The starting design is a nanobody modelled against peptide methionine sulfoxide reductase MsrA from Mycobacterium sp.

Target: MSDHKKAILAGGCFWGMQDLIRKQPGVVSTRVGYTGGQNDHPTYRNHPGHAESIEITYDPAQTDYRALLEFFFQIHDPTTKNRQGNDVGTSYRSAIFYVDDEQKRVALDTIADVDASGLWPGKVVTEVTPAGEFWEAEPEHQDYLERMPWGYTCHFPRPDWKLPKRADAKA

Starting nanobody: QVQLQESGGGLVQAGGSLRLSCTTSGRISSLNKLSWFRQAPGEEREFVGAIYYIGGNADYADSVKGRFTISRDNAKNTFYLQMNSLKTEDTAVYYCAAPDMQYRDPDGEPLYWGQGTQVTVSS

Here is the predicted structure of the unmutated complex.
């Protein structure tokens, strides 16, 4: 039985998402893939309705879901519908695929805090939806920016997209 | 629709320094990374380093790490490659390059390339 937990997020091109998320404290492993769409066995060139997504395995002793979501909102623009920078289409949408009711609650609370902060360029449009099957992407997409450091990315941490620390947690 | 132009190449003695420039123009507001490559005669192009457009993180090839530094001047739309402690092995044509902003081929090379600038390091 594993102590580790899983999170499934979509924030645009999964090359850049993986490059940044793998480096976060408490992240044990990651893989990139397709989820939330229509066909079985999707591929890079044929995944209608799926989002390019990252599956994160994390150690709850070192980090938590809220911390991962705050980083997620810092590294991608959650305010553009079906788009991330120059990447246009439902494949590049902002989405949180929750695996239980606690993840749903934390996701909605985090979105509300992001919207209330006024620090992002608009309202959060991130979809919050139950996780379905996660389809692992082709091997050449895994760890792409480690092998191809010149490769495309539209992801980077925005220093000002940080939620203020709170003195107490809310239920 | 991105144009890249290198300058600053020349002849330098081993142990010396040289700074290359890459001026960018066109639809540069959508760029998020710029890379430097080099090519010695009879060899394939070799990755030298890359810098993110925002945030300024840079990655370097092992062969140049600690000796080369990539930086940018946002006001002039210019990136720099500062080359210190030059060795004769650094002799090459140096290119700046930028990725394809619309198509992501996992095996793909950068879409936009400059014309190159010659660096020659003499012993």
């Amino acid at each position: 039985m594993s102590d580790h937990k899983k999170a499934i997020l979509a924030g645009g091109c999964f090359w850049g998402m993986q490059d940044l998320i793998r480096k976060q404290p408490g992240v044990v492993s990651t893989r990139v893939g397709y989820t939330g769409g229509q066909n079985d066995h999707p591929t890079y060139r044929n995944h209608p309705g799926h989002a390019e997504s990252i599956e994160i395995t994390y150690d709850p002793a070192q980090t938590d879901y809220r911390a991962l979501l705050e980083f997620f909102f810092q590294i991608h623009d959650p305010t553009t519908k079906n788009r991330q920078g120059n990447d246009v289409g439902t494949s590049y949408r902002s989405a949180i695929f929750y695996v239980d009711d606690e993840q749903k609650r934390v996701a909605l609370d985090t979105i509300a805090d992001v919207d209330a902060s006024g620090l992002w360029p608009g309202k959060v449009v991130t979809e919050v939806t139950p996780a379905g099957e996660f389809w692992e992407a082709e091997p050449e997409h895994q760890d792409y920016l480690e092998r191809m450091p010149w490769g495309y990315t539209c992801h980077f941490p925005r220093p000002d997209w940080k939620l203020p620390k709170r003195a107490d947690a809310k239920a | 629709q991105v144009q890249l132009q290198e300058s600053g190449g020349g002849l330098v003695q081993a142990g010396g320094s040289l700074r290359l420039s890459c001026t960018t123009s066109g639809r540069i507001s959508s760029l998020n990374k710029l890379s430097w490559f080099r090519q010695a005669p009879g060899e394939e192009r070799e990755f030298v380093g890359a810098i993110y457009y925002i945030g300024g993180n840079a990655d370097y090839a092992d062969s140049v790490k600690g000796r080369f530094t990539i930086s940018r001047d946002n006001a002039k739309n210019t990136f720099y490659l500062q080359m210190n402690s030059l060795k004769t092995e650094d002799t090459a044509v140096y290119y700046c390059a930028a990725p394809d902003m619309q198509y992501r081929d996992p095996d793909g090379e950068p879409l936009y390339w400059g014309q190159g600038t010659q660096v020659t390091v003499s012993s």

Numbering runs sequentially along each chain, without an antibody scheme. The nanobody's CDR3 loop sets Arg104 against target Asp87 and Pro106 against target Trp15. CDR1, CDR2 and the framework residues Phe37 and Phe47 meet a target loop running from Pro149 to Phe156. All structures and binding effects here come from computation, not measurement. Each trial mutates the incumbent, the best design so far.

Trial 1 changes aspartate 59 to leucine, aspartate 100 to tryptophan and proline 106 to phenylalanine. The aspartates only graze the target, while the proline packs against target Trp15, Glu140, His141 and Tyr144. Of the two designs, the better predicted binder is the incumbent. The variant has no reliable pose, so crowding by the larger side chains is only a guess.

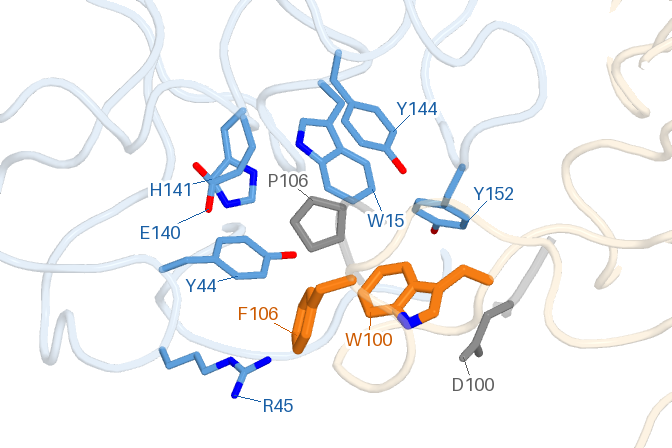
Proline 106 to phenylalanine and aspartate 100 to tryptophan near target Trp15, Tyr144 and Tyr152, with old side chains gray, new ones orange and target residues blue. These views use one predicted model apiece and draw its polar contacts as dashes; the text counts only contacts that most of the models share.

Trial 2 changes tyrosine 103 to glutamate, aspartate 105 to tyrosine and proline 106 to methionine. Tyr103 hydrogen-bonds to target Arg45, and Asp105 brushes target Trp15 and Tyr144 beside the proline. With these mutations in place, predicted affinity is lower. No dependable pose emerges. Losing the proline ring may cost both fit and loop rigidity.

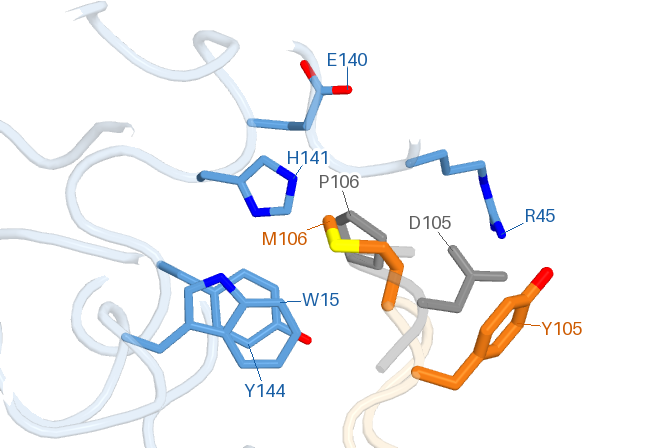
Proline 106 to methionine and aspartate 105 to tyrosine near target Trp15, Arg45 and Tyr144.

Trial 3 changes serine 30 to isoleucine and arginine 104 to lysine. Ser30 grazes target Asn86, and Arg104 forms a salt bridge with target Asp87 amid Trp15, Tyr92 and Tyr152. The modelled grip stays about as it was, and the incumbent remains. Lysine keeps the salt bridge and aromatic packing, suggesting that either long, positive side chain serves.

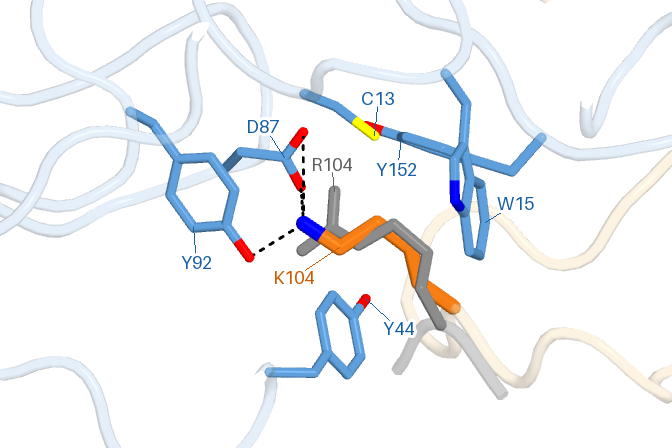
Arginine 104 to lysine among target Trp15, Asp87, Tyr92 and Tyr152.

Trial 4 changes alanine 50 to methionine, arginine 104 to valine and proline 106 to asparagine. Ala50 just reaches target Pro149, while the other two both lean on target Trp15. The incumbent is expected to bind better than this variant. Its placement is uncertain, but valine cannot form the salt bridge, which may contribute.

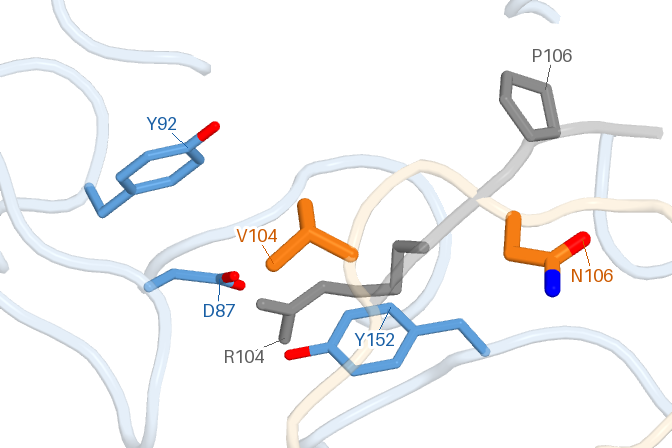
Arginine 104 to valine and proline 106 to asparagine, with target Asp87, Tyr92 and Tyr152 and the old binder overlaid on the new pose.

Trial 5 changes tyrosine 52 to leucine, aspartate 107 to valine and glutamate 109 to proline. Tyr52 hydrogen-bonds to target Asp19 and rests on Thr153; neither acidic residue has a steady partner. Once these are in the sequence, predicted affinity is much higher, and the variant becomes the incumbent. Leu52 lies against target Thr153 and Phe156, Val107 brushes target Met148, and Pro109 and Leu111 take over from Pro110 on target Trp150. Better nonpolar coverage of this loop is a likely reason, though no single mutation can be credited.

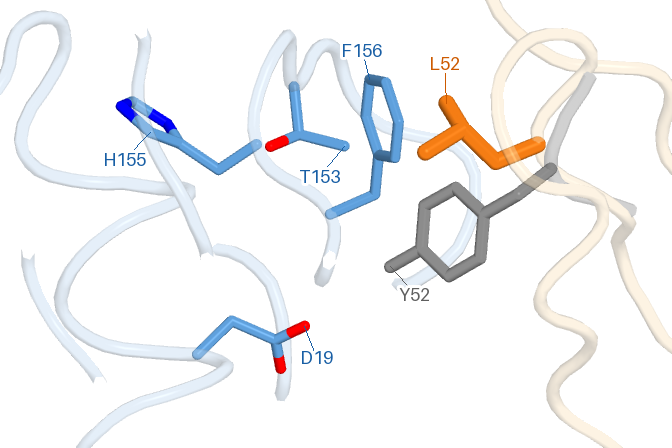
Tyrosine 52 to leucine near target Asp19, Thr153 and Phe156.

Trial 6 changes lysine 33 to valine, glycine 55 to aspartate and glycine 108 to leucine. Lys33 lies along target Trp150 and hydrogen-bonds to the backbone of target Pro149 and Gly151; the glycines make only glancing contact. The computed grip loosens greatly. Val33 still meets the tryptophan but has no amine for those bonds, and binder Leu52 loses its packing. Both losses plausibly matter.

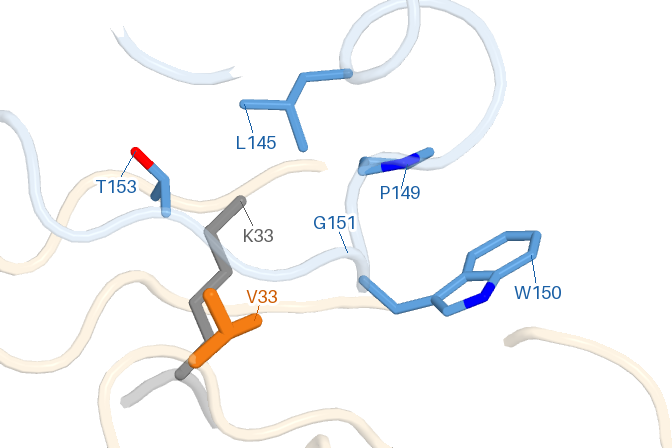
Lysine 33 to valine beside target Pro149, Trp150 and Gly151.

Trial 7 changes asparagine 32 to threonine, leucine 52 back to tyrosine and arginine 104 to methionine. Asn32 bonds to the backbone of target Thr153, Leu52 covers target Thr153 and Phe156, and Arg104 pairs with target Asp87. The better predicted binder is the incumbent, by far. The variant cannot be placed reliably. Methionine offers length without charge, one possible cause among these changes.

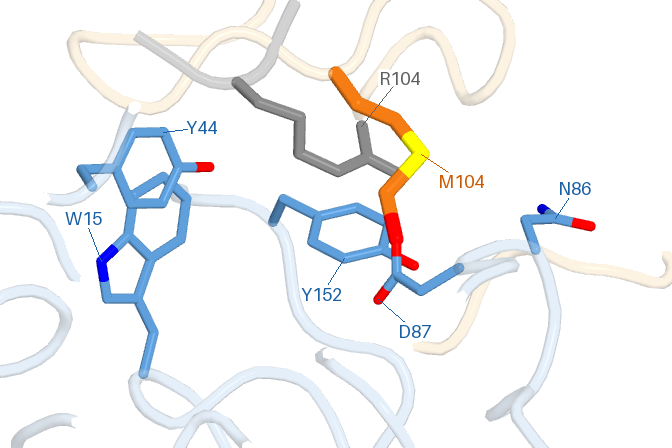
Arginine 104 to methionine near target Trp15, Asp87 and Tyr152.

Trial 8 changes tyrosine 53 to leucine and glycine 108 to asparagine. Tyr53 has no lasting contact, and Gly108 skims target Tyr144 and Met148. With both in place, expected affinity is essentially unchanged, so the incumbent stays. Neither new side chain engages the target. Elsewhere, packing gained by binder Pro99 and Arg104 may offset that lost by Asn32 and Leu52.

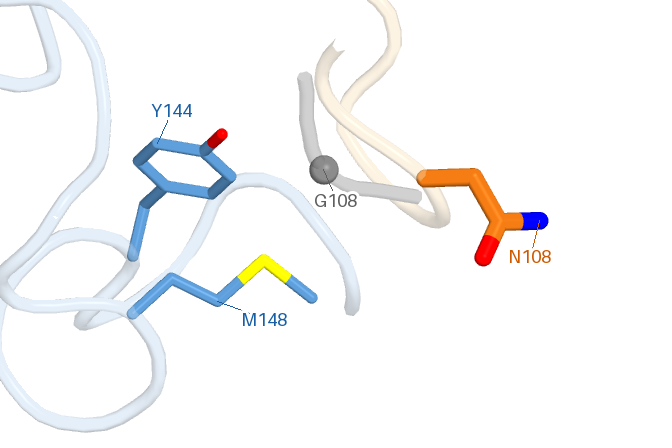
Glycine 108 to asparagine near target Tyr144 and Met148.

Trial 9 changes asparagine 32 to histidine, arginine 104 to tryptophan and proline 109 to phenylalanine. The old residues contact target Thr153, Asp87 and Trp150, respectively. The predicted grip weakens. His32 keeps the backbone hydrogen bond and Phe109 still meets target Trp150, but Trp104 finds no steady partner. That points to the lost salt bridge and packing at 104, without isolating them.

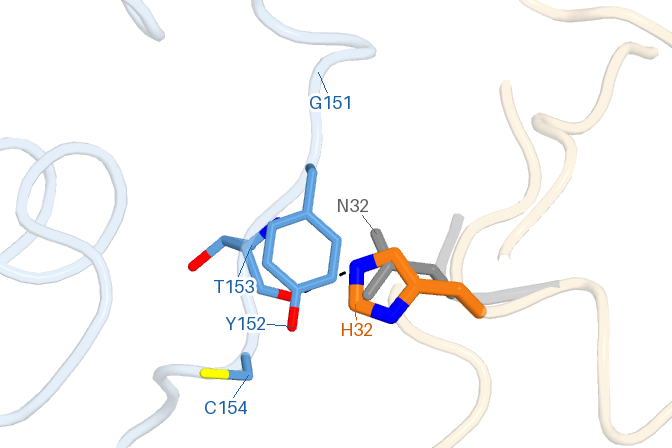
Asparagine 32 to histidine beside target Tyr152 and Thr153.

Trial 10 changes lysine 33 to tyrosine, isoleucine 54 to valine and proline 109 to arginine. Lys33 and Pro109 both touch target Trp150, and Ile54 rests on target Phe156. Of the two designs, the incumbent is predicted to bind far better. No trustworthy pose results. As in trial 6, losing the lysine's bonds to the target backbone is a reasonable suspect.

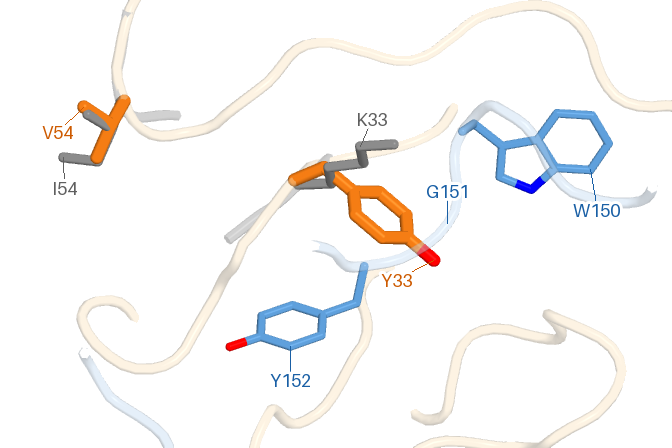
Lysine 33 to tyrosine and isoleucine 54 to valine, with target Trp150, Gly151 and Tyr152 and the old binder overlaid on the new pose.

Trial 11 changes proline 99 to leucine, methionine 101 to alanine and glycine 108 to asparagine. Pro99 now grazes target Trp150, Met101 presses on target Tyr152, and Gly108 skims target Tyr144 and Met148. With these mutations, computed affinity is much higher, making this the new incumbent. Leu99 packs against target Gly151 and Tyr152, while Ala101 keeps only light contact. Binder Asp105 gains a backbone hydrogen bond to target Tyr144, and Pro109 reaches target Met148. Since Asn108 brought no evident gain in trial 8, repacking around Tyr152 seems the likelier cause.

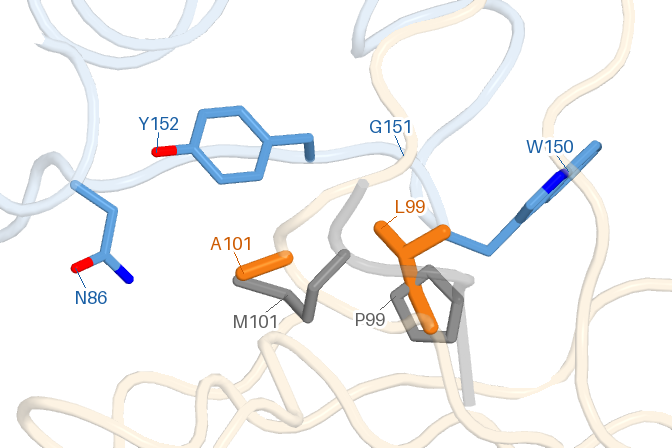
Proline 99 to leucine and methionine 101 to alanine near target Trp150, Gly151 and Tyr152.

Trial 12 changes asparagine 57 to threonine and arginine 104 to lysine. Asn57 brushes target Phe156 and Pro157, and Arg104 holds target Asp87, Trp15 and Tyr152. The modelled grip is about the same, and the incumbent is kept. Lysine preserves those partners, again suggesting that charge and reach are what count.

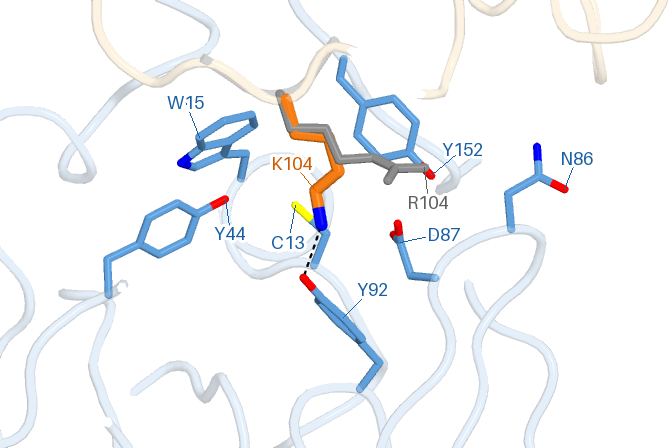
Arginine 104 to lysine near target Trp15, Asp87, Tyr92 and Tyr152.

Trial 13 changes tyrosine 53 to leucine, asparagine 57 to threonine and proline 110 to leucine. Only Asn57 touches the target with any consistency, and lightly. Neither design is the clearly better predicted binder, so the incumbent stands. The new residues remain peripheral. Binder Asp105 trades its bond to target Tyr144 for a salt bridge with target Arg45, among shifts that may cancel.

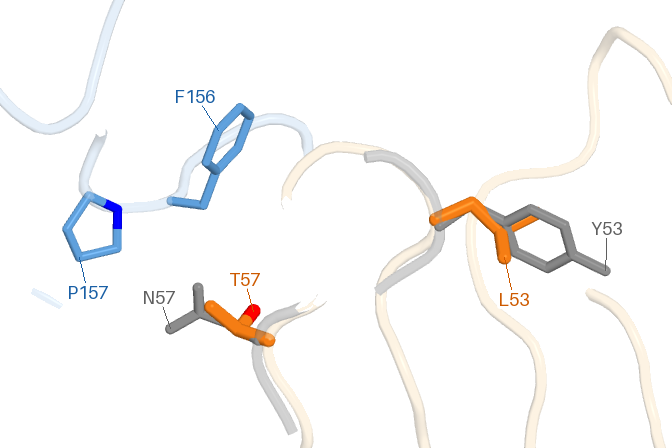
Asparagine 57 to threonine and tyrosine 53 to leucine, with target Phe156 and Pro157.

Trial 14 changes serine 35 to tryptophan, arginine 104 to phenylalanine and valine 107 to tryptophan. Ser35 and Val107 lightly touch target Trp150 and Met148, respectively, and Arg104 pairs with target Asp87. Once these are introduced, predicted affinity is much lower. The pose is unresolved, but lost charge and excess bulk are plausible causes.

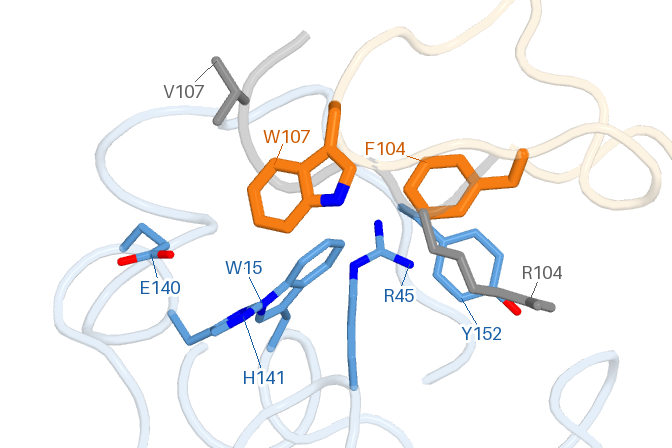
Arginine 104 to phenylalanine and valine 107 to tryptophan, with target Trp15, His141 and Tyr152 and the old binder overlaid on the new pose.

Trial 15 changes tyrosine 53 to leucine and asparagine 57 to threonine. Tyr53 lacks a steady partner, and Asn57 skims target Phe156 and Pro157. The predicted grip tightens slightly, and the variant becomes the incumbent. Both positions touch as little as before, and although binder Lys33 adds packing on target Gly151, the contacts do not clearly explain this small gain.

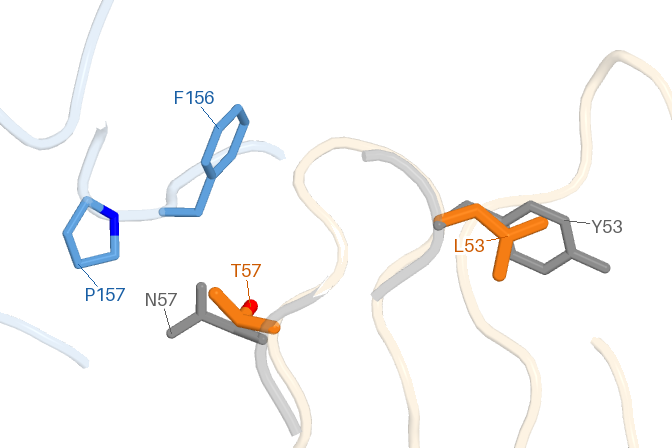
Asparagine 57 to threonine and tyrosine 53 to leucine, shown with target Phe156 and Pro157.

The best design overall carries the mutations of trials 5, 11 and 15. Its interface is modelled with confidence, and it is predicted to bind far better than the start.

Final nanobody: QVQLQESGGGLVQAGGSLRLSCTTSGRISSLNKLSWFRQAPGEEREFVGAILLIGGTADYADSVKGRFTISRDNAKNTFYLQMNSLKTEDTAVYYCAALDAQYRDPVNPPLYWGQGTQVTVSS

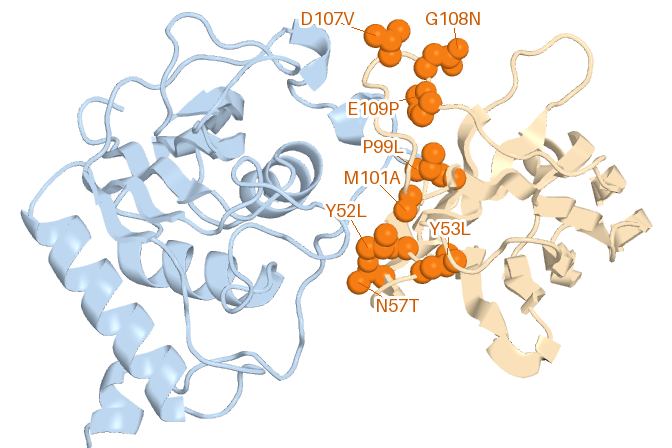
The final complex, with the target pale blue, the binder pale orange and side chains that differ from the start as orange spheres.

The predictions favor a binder that covers the target loop from Met148 to Phe156 with nonpolar side chains. Leu52 and Ile54 meet target Phe156, Leu99 meets target Tyr152, Pro109 meets target Met148, and Phe37, Phe47 and Leu111 surround target Trp150. They also favor hydrogen-bond donors to that loop's backbone, supplied by Asn32 and Lys33, along with arginine or lysine at 104 for target Asp87 and proline at 106 against target Trp15.

Avoid an uncharged residue at 104 and replacements for Lys33 or Pro106. Every such variant has weaker predicted binding, although each carries other mutations too. Peripheral binder positions such as 30, 53, 57 and 110 appear to tolerate the changes tried, with little to gain.